The target is RNA-binding protein 12B-A (Rbm12b1) from Mus musculus.

Target sequence: FYVHLKNLSLNTNKRDLRNLFRDTDLTNDQIKFVYKDERRTRYAFVMFKNQKDYNTALGLHKTVLQYRPVLIDPVSR

Starting antibody Fv, each chain numbered sequentially: VH: QVQLVQSGAEVKKPGASVKVSCKGSGYIFTDYYMHWVRQAPGQRLEWIGEINPYSGDTKYNQKFKGRVTLTVDISASTAYMELSSLRSEDTAVYYCARDEGYYDAFDIWGQGTLVTVSS VL: DVVMTQSPLSLPVTPGEPASISCRSSQSLVYSEGYTYLSWYLQKPGQSPQLLIYKVSNRDSGVPDRFSGSGSGTDFTLKISRVEAEDVGVYYCMQGTHWPYTFGQGTKVEIK

Predicted structure:
């Protein structure tokens, strides 16, 4: 179960995302920041191990993190 | 209001260095890449490089490698571009530009700094 | 480096009439996942460049809807549906897909 995070602050780290998703069982290995030519972007992918955590994460869509509303979209196939 | 304010015009001799400052205000300075772009008289805009103000990581146009250094002073919300070993063809207006980072486009520009290199 | 070629380089217009500016790249500007990092800027006389269009067709905040962008791959167009006096200046396309970022030569739009 994957979500696509968008509009992240360039300062956001994995600890910030674990705190955002504190109601889930999330570890650093489940978080992948997106880079363009080694340049940090405002995107990340997060894998959730179960449907409950995935649904919890989708429910946080537009939550403000570091002054930016985080966009949280399901990953389509 | 988001602004980038640059240091004043400079006149230099060949072989000298110049350091242009760019002070950002009205936004979180470390949350946006800062780019430098120049425009020589009658020529197109030319990208010089970028800096991530949070990490200090830089990327340079190869044309300027070894002559350009980008730095920041986070506490002053100020970016700097230093260009060394100046030549007459370095005469240009130098701009700082904020990268929105979501679109890879420059949404806010400084007013420009004229650097004149003359013998 | 990716070469960006604009056409025309000079575009005299009558106020109220449409204008169209072409930008071509020497390589595809499509990045992974299909995003195309092509942007348009206006440099009014005596001013710094200002962003008009990002990612081919998206207007920046506060840009009037008479400006529209289109294109794909290597061929891109900026259109002004009805030119106003305040639209005079030099228009540049820029690609942000490939390092280094590169600009077109500019298209000077002026009232005839």
């Amino acid at each position: 179960f994957y979500v696509h995070l968008k509009n992240l602050s360039l300062n956001t780290n994995k600890r910030d995302l674990r705190n955002l998703f504190r109601d889930t069982d999330l570890t650093n290995d489940q978080i992948k920041f997106v880079y363009k030519d080694e340049r940090r972007t405002r995107y990340a992918f997060v894998m959730f191990k179960n449907q409950k955590d995935y649904n919890t994460a989708l429910g946080l869509h537009k939550t403000v993190l570091q002054y930016r509303p985080v966009l949280i979209d399901p990953v389509s196939r | 209001q988001v602004q980038l304010v640059q240091s004043g015009a400079e006149v230099k001799k060949p072989g000298a260095s110049v350091k242009v400052s760019c002070k950002g205000s009205g936004y979180i300075f470390t949350d946006y890449y800062m780019h430098w772009v120049r425009q020589a008289p009658g020529q197109r805009l030319e990208w010089i490089g970028e800096i991530n103000p949070y990490s200090g990581d830089t990327k340079y146009n190869q044309k300027f490698k070894g002559r350009v250094t980008l730095t920041v002073d986070i506490s002053a919300s100020t970016a700097y571009m230093e260009l060394s070993s100046l030549r007459s063809e370095d005469t240009a207006v130098y701009y700082c530009a904020r990268d929105e980072g979501y679109y890879d486009a420059f949404d806010i520009w400084g007013q420009g700094t004229l650097v004149t290199v003359s013998s | 480096d990716v070469v960006m070629t604009q056409s025309p380089l000079s575009l005299p217009v009558t106020p109220g009439e449409p204008a169209s500016i072409s930008c071509r790249s020497s390589q595809s500007l499509v990045y992974s996942e299909g995003y195309t990092y092509l942007s348009w800027y206006l440099q009014k006389p005596g001013q710094s460049p200002q962003l008009l269009i990002y990612k081919v067709s998206n207007r920046d905040s506060g840009v009037p809807d008479r400006f529209s962008g289109s294109g794909s791959g290597t061929d891109f167009t900026l259109k002004i549906s009805r030119v106003e006096a305040e639209d005079v200046g030099v228009y540049y396309c820029m690609q942000g897909t490939h390092w280094p970022y590169t600009f077109g030569q500019g298209t000077k739009v002026e009232i005839k």

All structures and binding outcomes described here are computed predictions, and none has been measured experimentally.

## Trial 1: VH I28T + VH D104Y

In the starting design, the first parent sequence, VH Ile28 rests against target Tyr67, and VH Asp104 forms salt bridges with target Lys36 and Arg39. Of the parent sequence and this variant, the better predicted binder is the parent, which is retained. The variant has no reliably defined position on the target. Removing a carboxylate from beside basic side chains is a plausible cause, although the two replacements are not separated here.

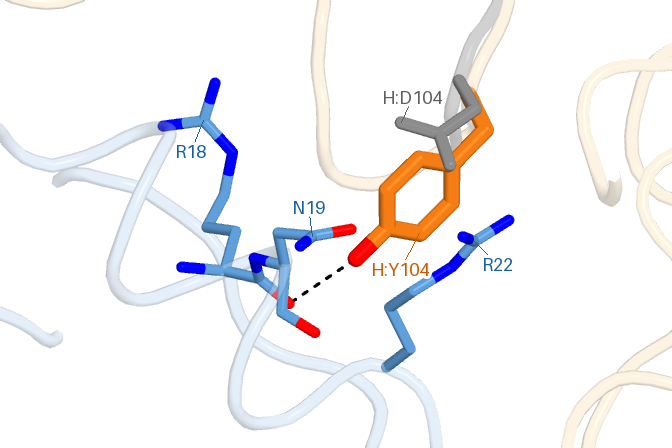
VH D104Y with the old binder laid onto the new pose, showing the old side chain in gray, the new one in orange and target Arg18, Asn19 and Arg22 in blue. The close-ups each come from a single predicted structure, whose polar contacts are dashed; the text counts only contacts that most of the models share.

## Trial 2: VH E100R + VL W99N

VH Glu100 pairs with target Arg68 and hydrogen-bonds through its backbone to Arg42. VL Trp99 lies against target Asp37 and Arg39, hydrogen-bonding to the former. Predicted affinity sinks below that of the parent sequence, and neither replacement is kept. No dependable complex emerges. An arginine facing target arginines is likely to be repelled, and the smaller asparagine may also give up useful packing.

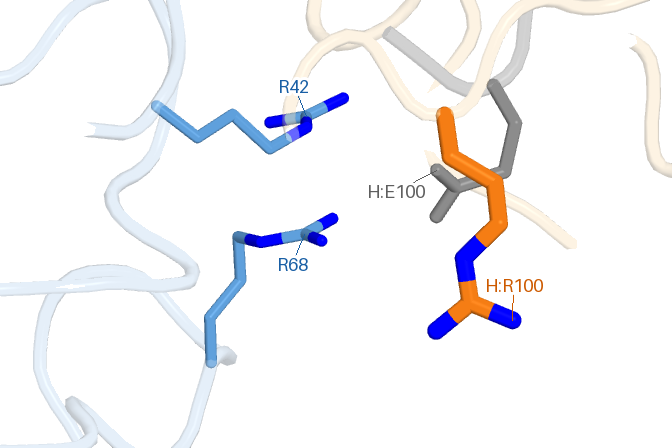
VH E100R with target Arg42 and Arg68.

## Trial 3: VH I28T + VH E100D

Threonine again replaces the isoleucine beside target Tyr67, while VH Glu100, the partner of target Arg42 and Arg68, is shortened. Computed affinity is similar to that of the parent sequence, which stays in place. Thr28 only grazes Tyr67, and Asp100 keeps the backbone hydrogen bond but loses the salt bridge to Arg68. Neither that bridge nor close packing on Tyr67 appears essential.

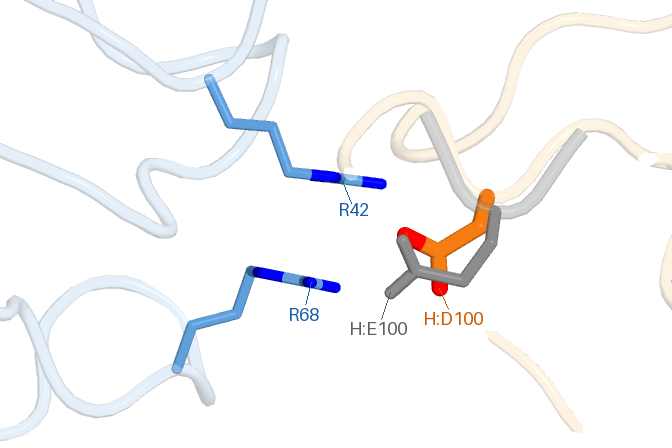
VH E100D with target Arg42 and Arg68.

## Trial 4: VH D57Y + VL S39N

Neither VH Asp57, in CDR-H2, nor VL Ser39, in CDR-L1, makes lasting contact with the target. According to the prediction, the variant binds better than the parent sequence, and it becomes the new parent. Tyr57 lies against target Glu38 and Arg39, whereas VL Asn39 stays out of contact. The aromatic ring probably adds packing surface while removing a negative charge near Glu38, though a contribution from the VL replacement cannot be excluded.

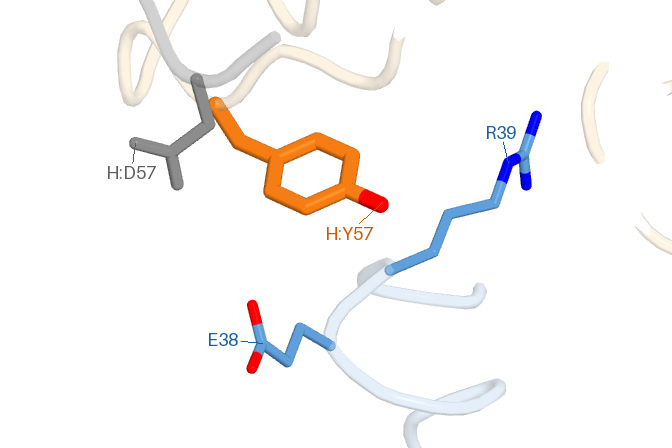
VH D57Y with target Glu38 and Arg39.

## Trial 5: VL D60F

VL Asp60, in CDR-L2, has no persistent target contact. With phenylalanine there, modelled binding is weaker than in the parent sequence, and the replacement is dropped. Phe60 does not engage the target either. Elsewhere, VH Tyr102 gains contact with target Leu71, and VL Tyr35 and Lys55 with target Tyr43, while VH Thr30 loses its hydrogen bond to target Asn11. The effect seems indirect, and these shifts do not clearly explain it.

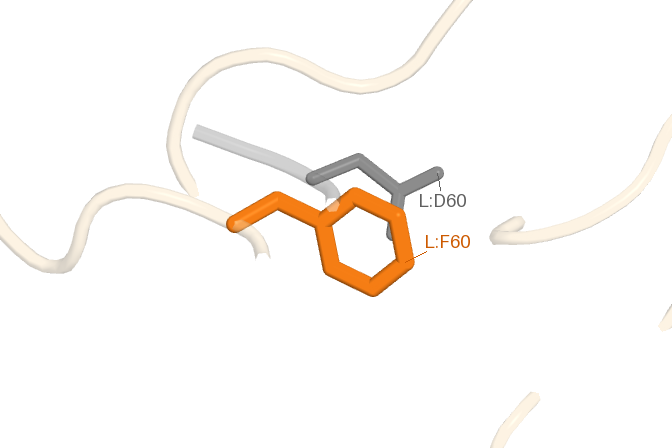
VL D60F, with no target residue near enough to be drawn.

## Trial 6: VH I28T + VH Y57D

This trial alters the isoleucine against target Tyr67 and restores aspartate in place of the tyrosine against target Glu38 and Arg39. Of the two designs, the parent sequence is by far the better predicted binder and is kept. The variant cannot be placed with confidence. Since I28T is tolerated in trial 3, suspicion falls mainly on exchanging the ring for an acid near Glu38, although Thr28 may add to the loss.

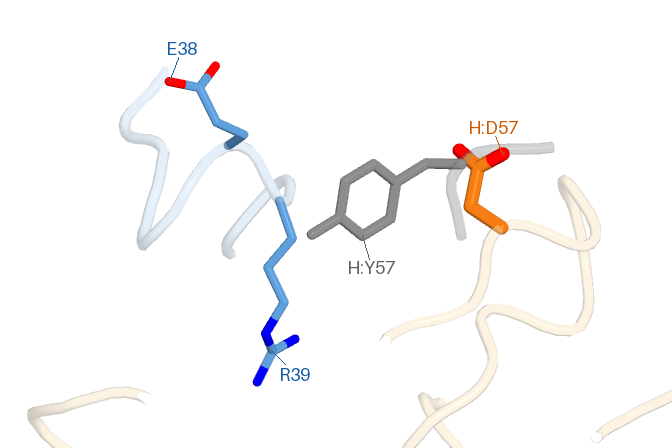
VH Y57D with target Glu38 and Arg39.

## Trial 7: VH I28T + VH E100Q + VL H98R

VH Ile28 touches target Tyr67, VH Glu100 engages target Arg42 and Arg68, and VL His98 has no stable target partner. Expected affinity falls far below that of the parent sequence, so all three replacements are discarded. No trustworthy binding geometry is available to inspect. Removing an acid and adding an arginine both make the binder more positive, which probably suits this basic site poorly.

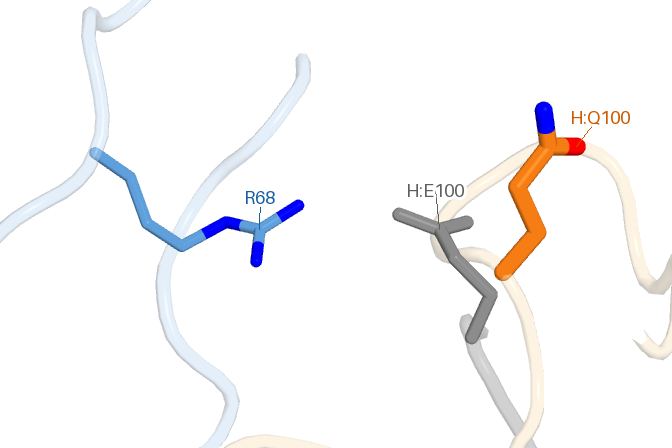
VH E100Q with target Arg68.

## Trial 8: VH I28T + VH Y57D + VL N39Y

The replacements of trial 6, at residues touching target Tyr67, Glu38 and Arg39, are joined by tyrosine in place of the noncontacting VL Asn39. Computed affinity is much lower than that of the parent sequence, which carries on unchanged. The complex is again poorly defined. VL Tyr39 evidently offers no rescue, and the loss of the ring at VH position 57 remains a likely cause.

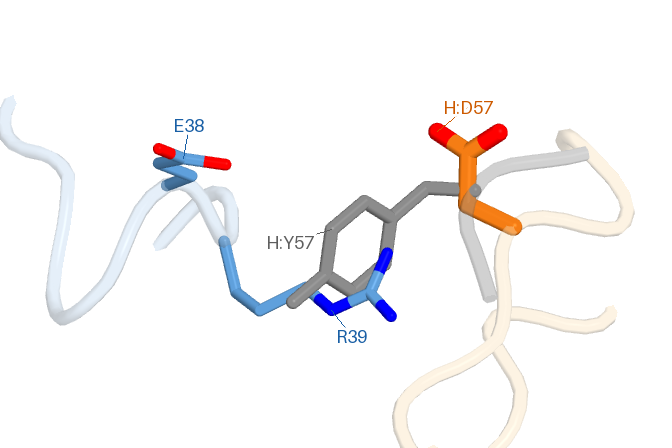
VH Y57D with target Glu38 and Arg39.

## Trial 9: VH Y57W + VL Y35N + VL W99Y

VH Tyr57 rests on target Glu38 and Arg39, while VL Tyr35 makes no regular contact. VL Trp99 hydrogen-bonds to target Asp37 and leans on Arg39. The variant is predicted to bind far better than the parent sequence, and all three replacements are carried forward.

Trp57 keeps the same partners, Asn35 stays out of contact, and Tyr99 only brushes Asp37 and Arg39. VH Tyr102 gains a hydrogen bond to the backbone of target Asn7 and contact with Arg42, and VH Asp104 settles against target Lys36. Conversely, VH Glu50 loses its packing against target Arg39, and VH Glu100 its salt bridge to target Arg68. The larger indole may cover Glu38 and Arg39 better while the smaller ring at VL position 99 lets the loops adjust, but no single replacement can be credited.

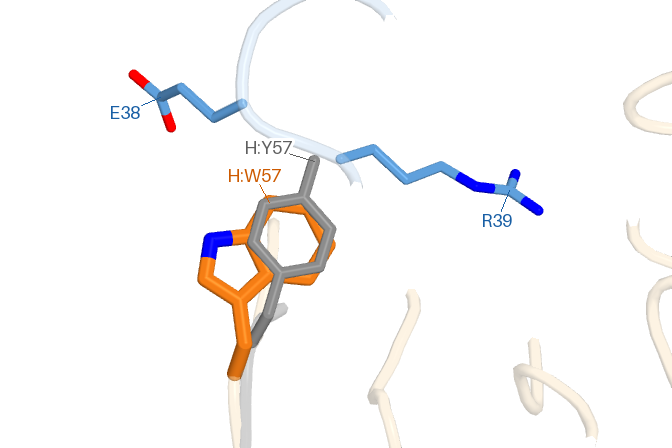
VH Y57W with target Glu38 and Arg39.

## Trial 10: VH Y54S + VL D60F

VH Tyr54 sits against target Asn11, and VL Asp60 remains without a target partner. Modelled binding is about as strong as in the parent sequence, which is retained. Ser54 makes only glancing contact with target Leu10 and Asn11, and Phe60 makes no lasting contact. The ring at position 54 thus appears dispensable. The contacts do not explain why D60F, unfavorable in trial 5, is tolerated in this combination.

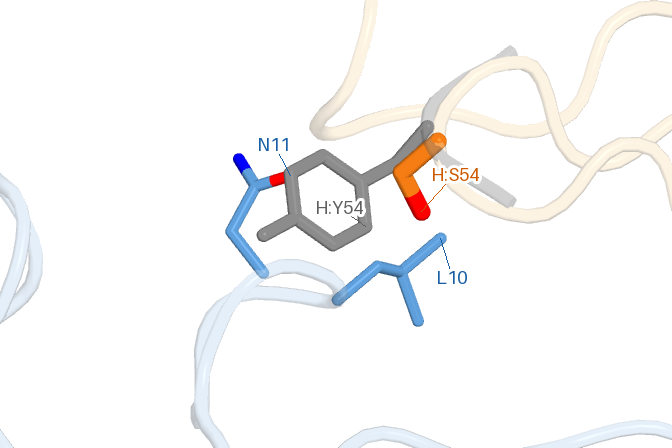
VH Y54S with target Leu10 and Asn11.

## Trial 11: VH I28E + VH Y54S + VL D60F

The preceding pair is repeated, and glutamate replaces VH Ile28 beside target Tyr67. Predicted binding is essentially unchanged, so the parent sequence stands. Glu28 still lies against Tyr67, and Ser54 and Phe60 behave as before. In CDR-H3, the backbone hydrogen bond to target Arg42 passes from Glu100 to Gly101. VH Tyr103 meets target Lys36 and Thr41, while VH Tyr102 loses its bond to the Asn7 backbone and its contact with Arg42. These gains and losses may roughly cancel.

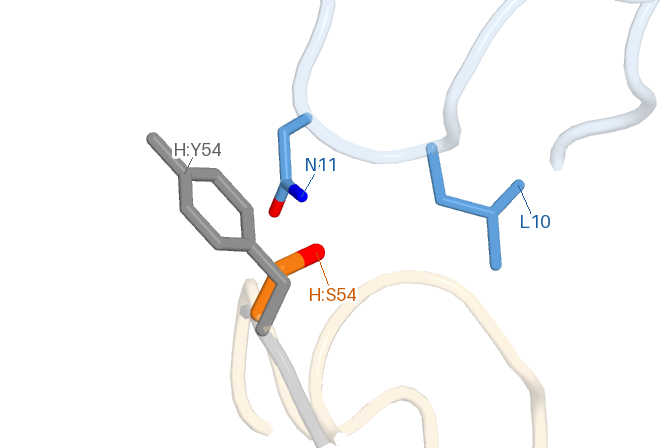
VH Y54S with target Leu10 and Asn11.

## Trial 12: VH I28E + VH Y54S + VL G34D + VL K55G

The same VH replacements, at residues touching target Tyr67 and Asn11, now accompany changes to VL Gly34 and Lys55, neither of which steadily contacts the target. The better predicted binder, by a slight margin, is the variant, which becomes the parent sequence.

Ser54 now hydrogen-bonds to the backbone of target Leu10, Glu28 skims Asn11 and Tyr67, and the new VL residues stay out of contact. VH Tyr102 loses its packing and backbone bond with target Asn7, and VH Asp104 its packing against target Lys36. The new hydrogen bond may help, as may a more negative binder facing a basic site, but neither effect is isolated.

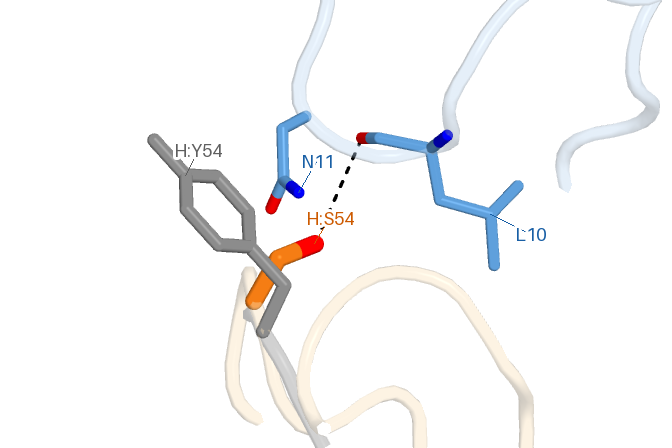
VH Y54S with target Leu10 and Asn11.

## Trial 13: VH Y33W

VH Tyr33 lies against target Leu10 and Arg39 and hydrogen-bonds to the backbone of Arg40. With tryptophan, predicted affinity drops below that of the parent sequence, and tyrosine is kept. Trp33 extends the packing to target Thr41 and Arg42 but lacks the bond to Arg40. VH Ser54 switches its hydrogen bond from target Leu10 to Asn11, and VH Tyr102 leaves Arg42. A well-placed hydroxyl seems more valuable here than a larger ring, whose bulk may also disturb its neighbors.

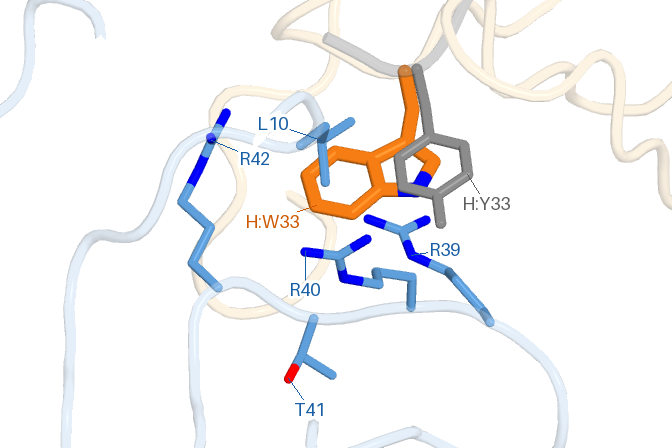
VH Y33W with target Leu10, Arg39, Arg40, Thr41 and Arg42.

## Trial 14: VH Y102T

VH Tyr102 hydrogen-bonds to target Asn7 and rests against Arg42 and Tyr43. Computed affinity is similar to that of the parent sequence, and the replacement is not adopted. Thr102 makes no sustained contact, and the hydrogen bonds from VH Ser54 to target Leu10 and from VH Glu100 to target Arg42 also disappear. The contacts do not explain this tolerance, which suggests that these interactions contribute little overall.

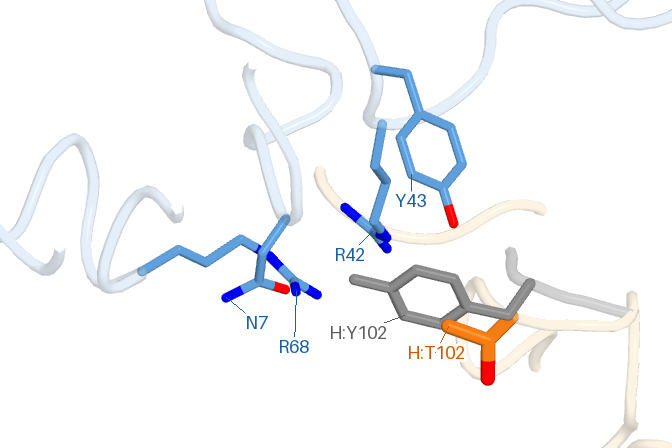
VH Y102T with target Asn7, Arg42, Tyr43 and Arg68.

## Requirements of the site

The best design is that of trial 12, predicted to bind far better than the start, with moderate confidence in its interface. It carries I28E + Y54S + D57W in VH and G34D + Y35N + S39N + K55G + W99Y in VL.

Final sequence: VH: QVQLVQSGAEVKKPGASVKVSCKGSGYEFTDYYMHWVRQAPGQRLEWIGEINPSSGWTKYNQKFKGRVTLTVDISASTAYMELSSLRSEDTAVYYCARDEGYYDAFDIWGQGTLVTVSS VL: DVVMTQSPLSLPVTPGEPASISCRSSQSLVYSEDNTYLNWYLQKPGQSPQLLIYGVSNRDSGVPDRFSGSGSGTDFTLKISRVEAEDVGVYYCMQGTHYPYTFGQGTKVEIK

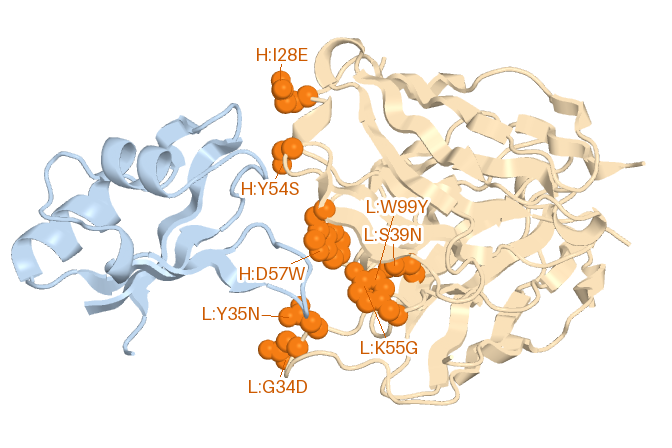
The whole final complex, with the target in pale blue, the binder in pale orange and side chains that differ from the start as orange spheres.

The predictions favor an acidic, aromatic surface against the target's basic residues. VH Glu50, Asp99 and Asp104 pair with target Arg39, Asp104 also with Lys36, and VH Asp31 with target Arg42 and Arg68. VL Tyr31, Tyr37 and the Gly96 backbone further hold Lys36. Of these binder residues only Asp104 is varied, and never alone, so their importance is inferred mainly from the modelled structure.

The favored designs place an aromatic ring at VH position 57, tryptophan in the best, over target Glu38 and Arg39, and keep tyrosine at VH position 33 to reach the Arg40 backbone. VH positions 28, 54 and 102 are more permissive, VH position 100 accepts either acid, and VL position 99 accommodates tyrosine. The predictions disfavor tryptophan at VH position 33, as well as combinations that return aspartate to VH position 57, remove the acid at VH position 100 or 104, or add positive charge near this arginine-rich site.